# A nanobody at the charged surface of a DUF6883 domain

An arginine on a strand, with an aspartate on either side of it in the binding site, marked the surface that this nanobody (VHH) faced. The target was a DUF6883 domain-containing protein from Gammaproteobacteria. All structures and all changes in binding described here came from computation, not experiment.

Target sequence: MVANAGKTAGKAESSIPDKLSGPTENWKKYTHAETVAQTSATGRLVNADKAVIDPSKITSYALNPEHPKGGDKARVFQSALGYNQSNAADLIAKVQAGAKTSPVKMGSSDKFGQRMTIDMTITGPNGKTAIVRTGWIYDVGSTTPRLTTIYVNK

Starting nanobody: QVQLQESGGGLVQAGGSLRLSCAASGTTSKINYMGWYRQAPGKERELVAGIYSSGVTNYADSVKGRFTISRDNAKNTVYLQMNSLKPEDTAVYYCAVEVARGGSYFDEYPYWGQGTQVTVSS

The two are predicted to dock like this:
């Protein structure tokens, strides 16, 4: 049986978790709030090894010079580091590695989740080095970060 | 200005199925990420599933194998097929989309629907 779609709960902005419990000496899984707090306290991206990276964010946007909205960024990737769509796999691998090791700057938090920035020093295929800025989010309720943005930070 | 129209919620017995739909309108920009989130009474809102325009998906562990997210890029519509429903799946389900703002995909941010109630009786 299918009942009418409910729309009334959409106006209630859920609050951020009421409070975080401290460690109890026992192993436990982290909640979203605990994950955010741990990332903030350590400056390292918790669950970076499980981070979700859509390769098309890189191949179709960041490295696509013909993209109507991202083309200028692709040209900078080419000129600064020598990246283009043909060698995108190298950039993806370096971003995955850098997410595990580079310092995290906490960004805004709202009903959508906790945003973060990681600046990565990357040496590209042309032998040059630049800072690549990556944006990440822990979606609300999630403990797994996902990539939202990537560009060369000049 | 993005508008989200959710549908497909309702009351269903445990073990049953529902299919949620959410259509996005009001933008000519490509919608890069679309997803479903849920919030049960007294609990935090949580990600259920998300899908990129490329077809790459992300699922909460609690729904893997039971729920399938899909999208129709031409219609800017995301679907959540929910099978083998359990009482624990009872929640308000919210659609969310990420849309590029202005001329840069670096300014993407999500928009939320109003939510649709899913109730799974035991």

Residues are numbered sequentially along each chain, not by an antibody scheme. In the starting model, that arginine, Arg146, formed a salt bridge with the binder's Glu98. CDR2 lay over the target's Asp54, the framework met its Asp139 and Val140, and CDR3 reached its Lys57, Lys73 and Phe112.

## CDR1, CDR3 and the target's lysines

The design Asn32Asp + Ser104Pro outperformed the starting nanobody in silico and became the current lead. In CDR1, Asn32 had only grazed the target's Lys57, whereas aspartate formed a salt bridge with it, despite the like charge of the target's Asp54 nearby. In CDR3, Pro104 brushed the target's Lys73, where serine had made no lasting contact. The pose also shifted, moving the binder's Phe106 from the target's Tyr151 toward Lys69 and Gly70. Charge pairing plausibly helped, but neither edit was tested alone.

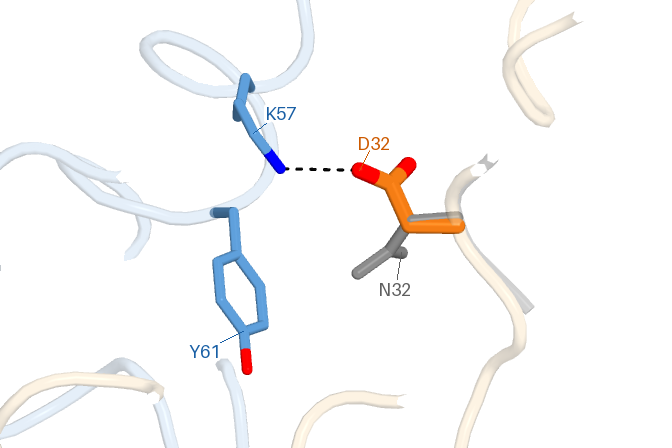
Asn32Asp near Lys57 and Tyr61, with the old side chain gray, the new one orange and target residues blue. The close-ups each come from a single predicted structure, whose polar contacts are dashed; the text follows the consensus of the predictions, so the two can differ.

Ser29Asp + Tyr33Arg + Tyr105Gly + Phe106Gln scored above the current lead and replaced it. In CDR1, Asp29 turned a faint contact with the target's Lys69 into a salt bridge. Arg33 lay against the target's Arg146, as tyrosine had, and bridged to Asp139, which may have offset the repulsion between arginines. CDR3 gave up aromatic contacts with the target's Tyr151, Tyr61 and lysines, leaving Gly105 and Gln106 only lightly engaged, and the binder's Tyr52 lost a hydrogen bond to the target's Leu147 backbone. The new charge pairs may have outweighed these losses.

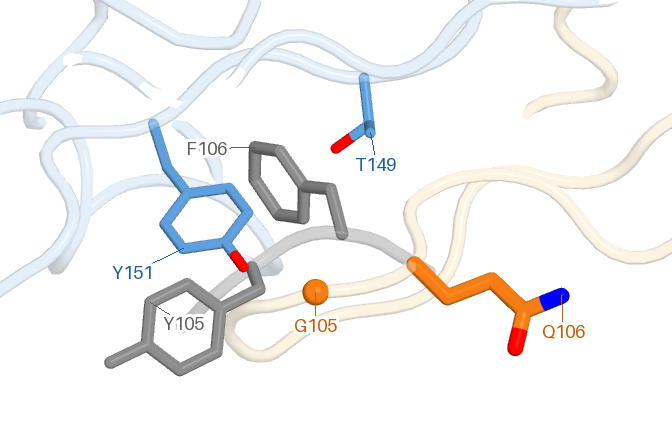
Phe106Gln and Tyr105Gly near Thr149 and Tyr151, with the old binder laid onto the new pose.

Pro110Ser scored about level with the current lead and was not kept. Both side chains rested against the target's Phe112, suggesting that this CDR3 contact did not require the proline ring.

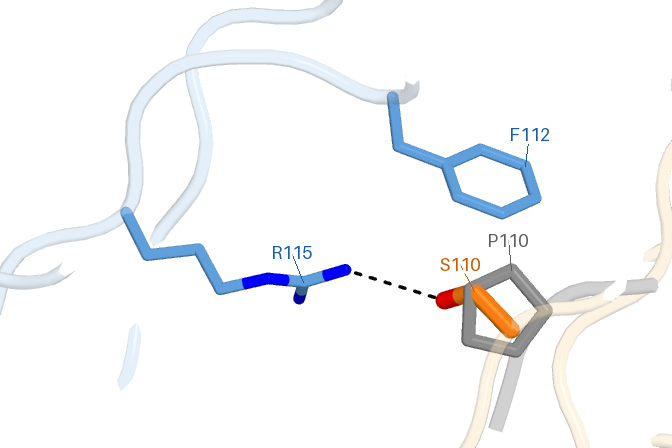
Pro110Ser near the target's Phe112 and Arg115.

With Lys30Thr, predicted binding was essentially unchanged, and the lead stood. Neither residue at this CDR1 position touched the target consistently. Elsewhere, the binder's Tyr37 lost contact with the target's Val140, at no evident cost.

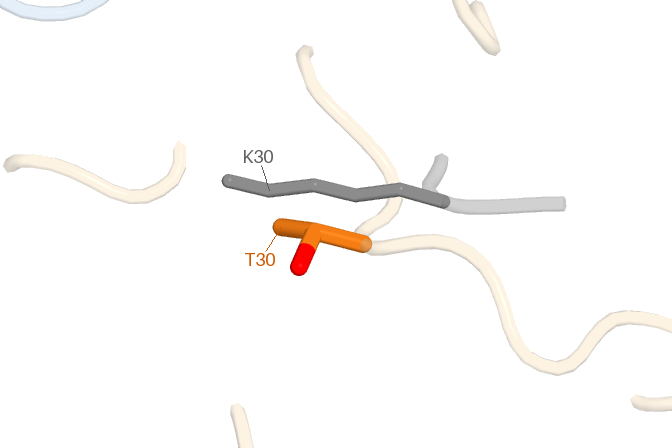
Lys30Thr, with no target residue close enough to draw.

## CDR2 and its neighbouring loops

Asp29Gln + Tyr52Gln + Gly103Gln + Glu108Tyr underperformed the lead badly in silico. No reliable pose emerged, so only the old contacts could be examined. The edits removed the charges that paired Asp29 with the target's Lys69 and Glu108 with its Lys57 and Arg146. They also replaced the Tyr52 ring and enlarged a glycine near the target's Lys69 and Lys73. Any of these could have mattered.

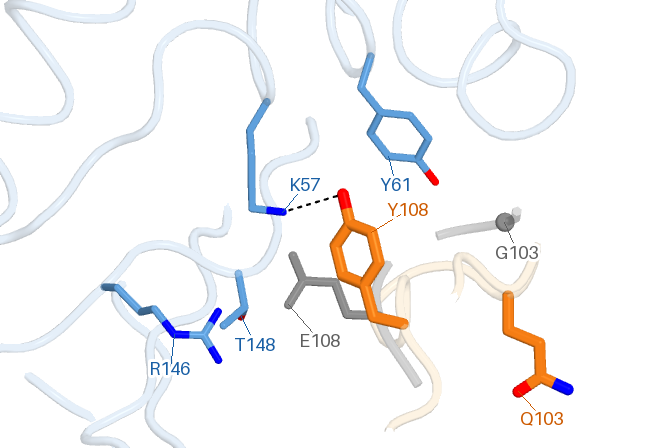
Glu108Tyr and Gly103Gln near the target's Lys57, Tyr61, Arg146 and Thr148.

Tyr52Arg alone scored far below the lead. This CDR2 tyrosine had lain against the target's Asp54 while hydrogen-bonding to Arg146. Arginine might in principle pair with the aspartate, but the complex could not be modelled with confidence, suggesting that charge was no substitute for the ring and its hydroxyl.

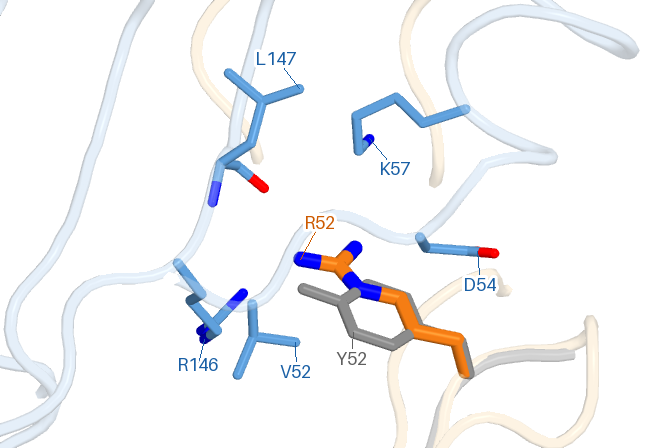
Tyr52Arg laid onto the earlier pose, near the target's Asp54, Lys57 and Arg146.

Asp29Ile + Arg33Pro + Ser54Glu + Gly102Ser also fell far below the lead, with its placement uncertain. The CDR1 edits removed the charges facing the target's Lys69 and Asp139, and serine enlarged a glycine near its Tyr61. The binder's Ser54 had hydrogen-bonded to the target's Asp54, which glutamate would be expected to repel. The individual costs could not be separated.

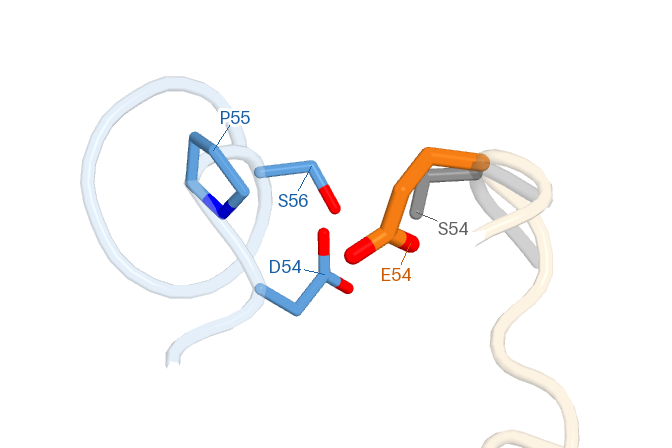
Ser54Glu laid onto the earlier pose, near the target's Asp54, Pro55 and Ser56.

In silico, Tyr52Ile underperformed by a wide margin and yielded no trustworthy complex. Isoleucine is hydrophobic, but it has neither a flat face for the target's Asp54 nor a hydroxyl for Arg146. Nonpolar bulk apparently was not enough.

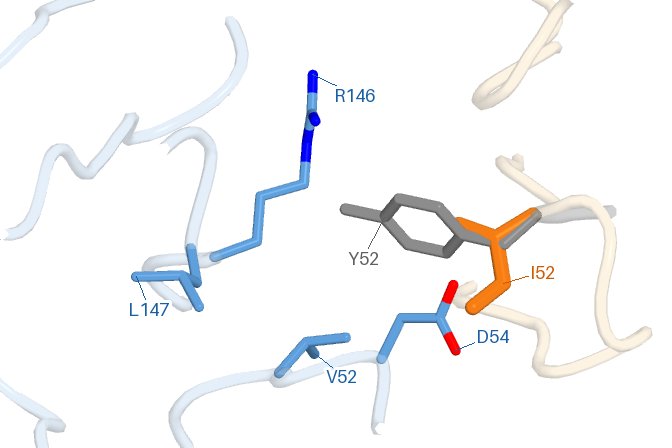
Tyr52Ile laid onto the earlier pose, near the target's Val52, Asp54 and Arg146.

Asp29Gln + Asn58Arg scored far below the lead, without a dependable pose. Glutamine gave up the charge facing the target's Lys69. In CDR2, Asn58 had only skimmed the target's Val52 and Asp139, and a long cation may have fitted poorly there.

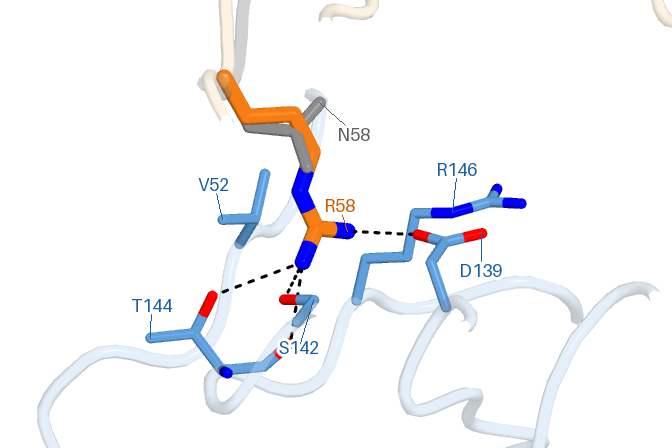
Asn58Arg near the target's Val52, Asp139, Ser142 and Arg146.

Asp29Glu + Asn58Lys likewise underperformed heavily in silico, leaving the binding mode unresolved. This time position 29 kept a negative charge for the target's Lys69. That cast suspicion on the long cation at 58, common to both designs, although the extra length of glutamate could also have been responsible.

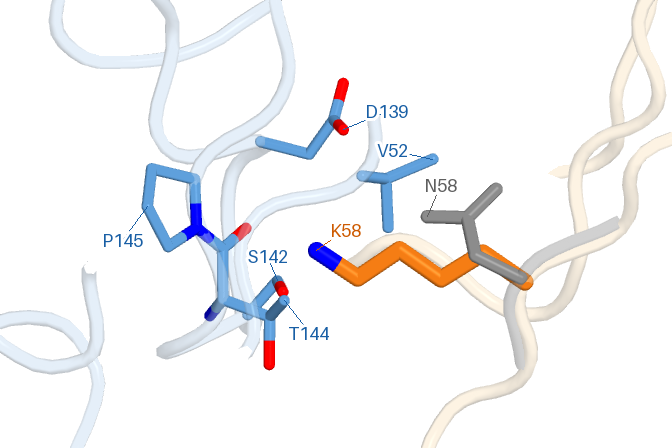
Asn58Lys laid onto the earlier pose, near the target's Val52, Asp139 and Ser142.

## From the target's Tyr61 to its Asp139

Ala100Leu scored far above the current lead and took its place. Alanine at this CDR3 position had made no steady contact, whereas leucine reached Tyr61 on a target helix. With only one edit, the gain belonged to leucine, most likely because it covered aromatic surface that a methyl group could not reach.

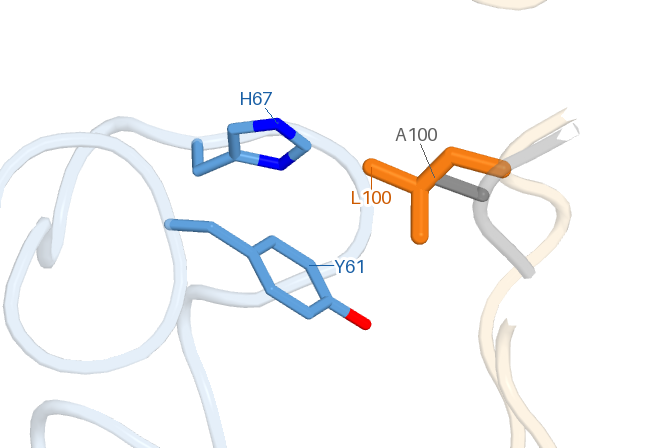
Ala100Leu near the target's Tyr61 and His67.

Asp29Ser + Arg33Asn + Val56Ile + Glu98Val scored far below this new lead and had no credible pose. It removed the binder's charged partners for the target's Lys69, Asp139 and Arg146, and enlarged a CDR2 valine resting on the target's Asp54. The lost salt bridges were the likeliest cause, though no edit was isolated.

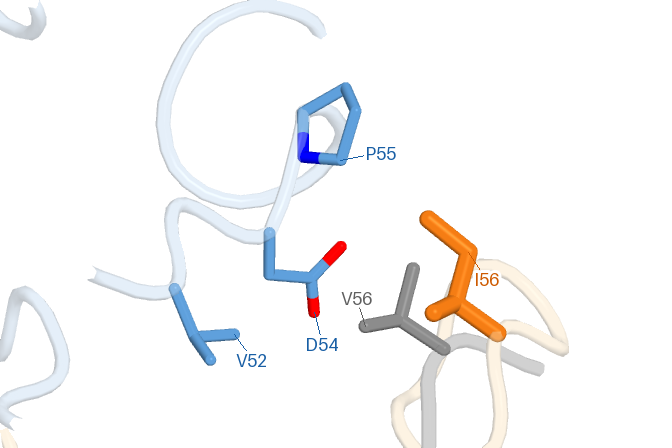
Val56Ile near the target's Val52, Asp54 and Pro55.

Arg33Phe + Gly102Asp + Gly105Arg + Pro110Asn underperformed severely in silico, and its orientation remained doubtful. Phenylalanine could not keep the bridge to the target's Asp139, and asparagine replaced the proline on its Phe112. The two CDR3 glycines had lightly touched the target around Tyr61 and Tyr151, where larger, charged residues may have crowded the loop.

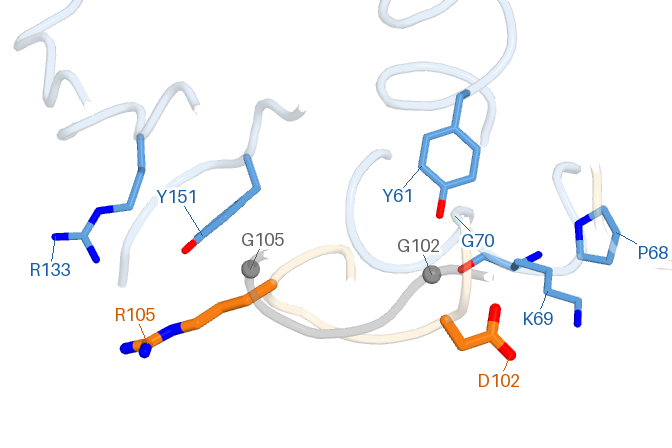
Gly102Asp and Gly105Arg near the target's Tyr61, Lys69, Arg133 and Tyr151.

## Around the target's Asp54 and Arg146

Tyr52Asp scored far below the lead, again without a convincing complex. Aspartate offered a charge for the target's Arg146, but was short and would also face the target's Asp54. Since positive, nonpolar and negative replacements had each fared poorly alone, the loss of tyrosine's shape and hydrogen bond was the simplest explanation.

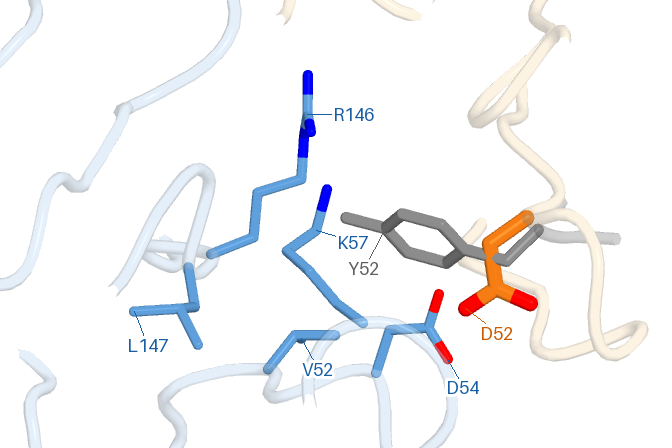
Tyr52Asp near the target's Asp54, Lys57 and Arg146.

For Ser54Asp + Pro110Val, the design underperformed sharply in silico and could not be placed reliably. Aspartate replaced the hydroxyl bonded to the target's Asp54, while valine replaced the proline against its Phe112. Position 110 had tolerated serine, so the loss of Ser54 was the stronger suspect, though valine was not tested alone.

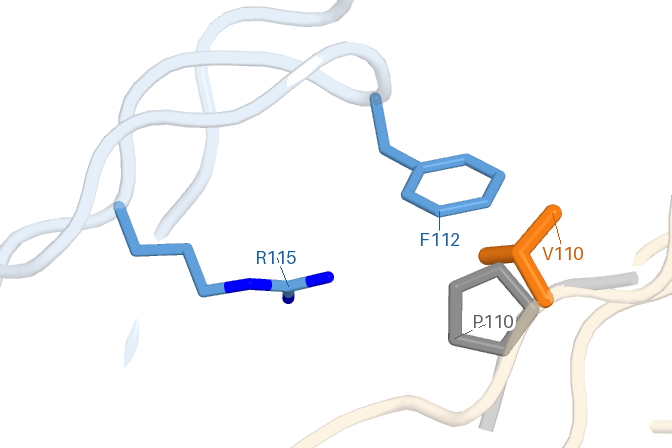
Pro110Val laid onto the earlier pose, near the target's Phe112 and Arg115.

Asp32Trp + Tyr52Met + Gly105Ser + Gln106Phe came in far below the lead, with no well-defined pose. Tryptophan removed the charge paired with the target's Lys57, and the CDR3 edits altered only glancing contacts. Judging by the single edits at position 52, losing tyrosine could have been enough.

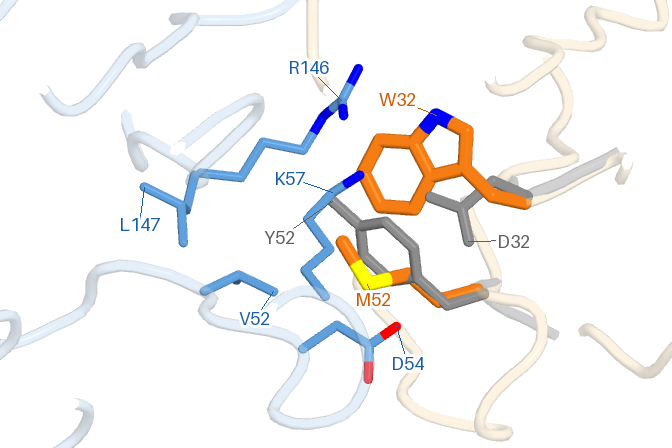
Tyr52Met and Asp32Trp laid onto the earlier pose, near the target's Asp54, Lys57 and Arg146.

Glu98Lys underperformed the lead greatly in silico, though its contacts could still be traced. In CDR3, glutamate had bridged to the target's Arg146 while sitting near the like charge of Asp139. Lysine reversed this, pairing with Asp139, facing Arg146 and touching Phe112. The binder's Glu108 left the target's Lys57 for Arg146, and Pro104 met the target's Tyr151. With the binder's Arg33 already serving Asp139, another cation beside Arg146 probably cost more than it gained.

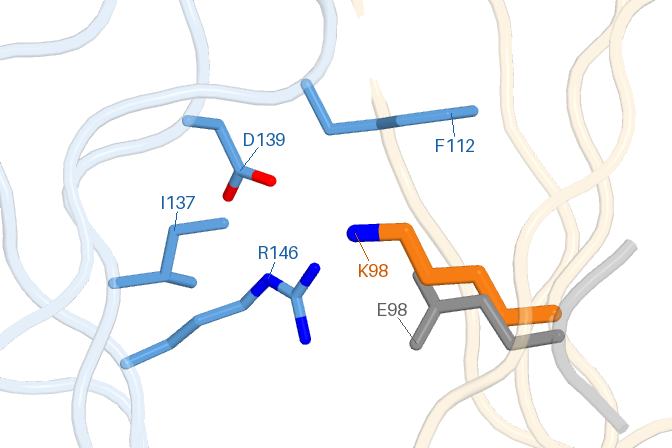
Glu98Lys near the target's Phe112, Ile137, Asp139 and Arg146.

Ser54Thr scored far below the lead and gave no secure pose. Threonine retains a hydroxyl that could bond to the target's Asp54, so the old contact did not explain the size of the drop. Its added methyl may have disturbed a close fit.

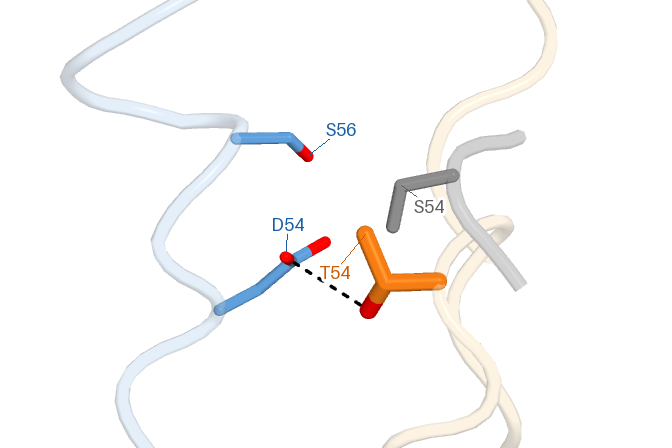
Ser54Thr near the target's Asp54 and Ser56.

## The whole interface

The best design carried Ser29Asp + Asn32Asp + Tyr33Arg + Ala100Leu + Ser104Pro + Tyr105Gly + Phe106Gln. It far outperformed the starting nanobody in silico, and its predicted interface was confident.

Final nanobody: QVQLQESGGGLVQAGGSLRLSCAASGTTDKIDRMGWYRQAPGKERELVAGIYSSGVTNYADSVKGRFTISRDNAKNTVYLQMNSLKPEDTAVYYCAVEVLRGGPGQDEYPYWGQGTQVTVSS

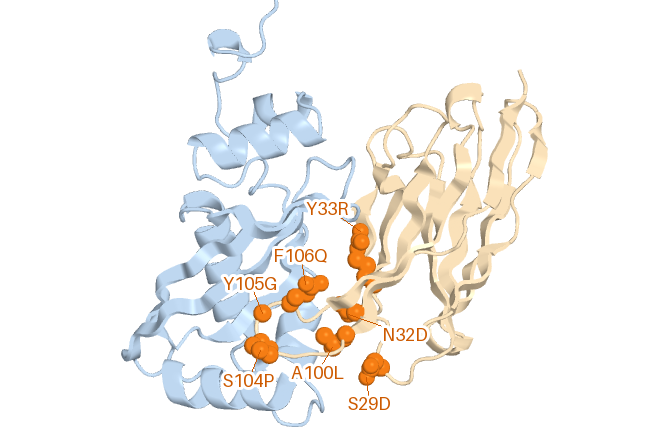
The final complex, with the target pale blue, the binder pale orange and side chains that differ from the start as orange spheres.

The clearest preferences in the predictions came from single edits. They favored leucine over alanine at binder position 100, against the target's Tyr61; tyrosine at 52, spanning the target's Asp54 and Arg146; serine at 54, bonding to the target's Asp54; and glutamate at 98, paired with Arg146.

Around these, the favored models matched charges. The binder's Asp29, Asp32 and Glu108 met the target's Lys69 and Lys57, and its Arg33 met Asp139, although these were only edited in combinations. The binder's unedited Asp107 bridged to the target's Lys73 and hydrogen-bonded to Tyr61 and Thr149. From the framework, Tyr37 and Leu47 held the target's Asp139 and Val140, and Trp112 lay against its Lys111 and Phe112.

Binder positions 30 and 110 each tolerated a small polar residue. The predictions argued against replacing Tyr52, enlarging Ser54, reversing the charge at 98 and, less certainly, placing a long cation at 58.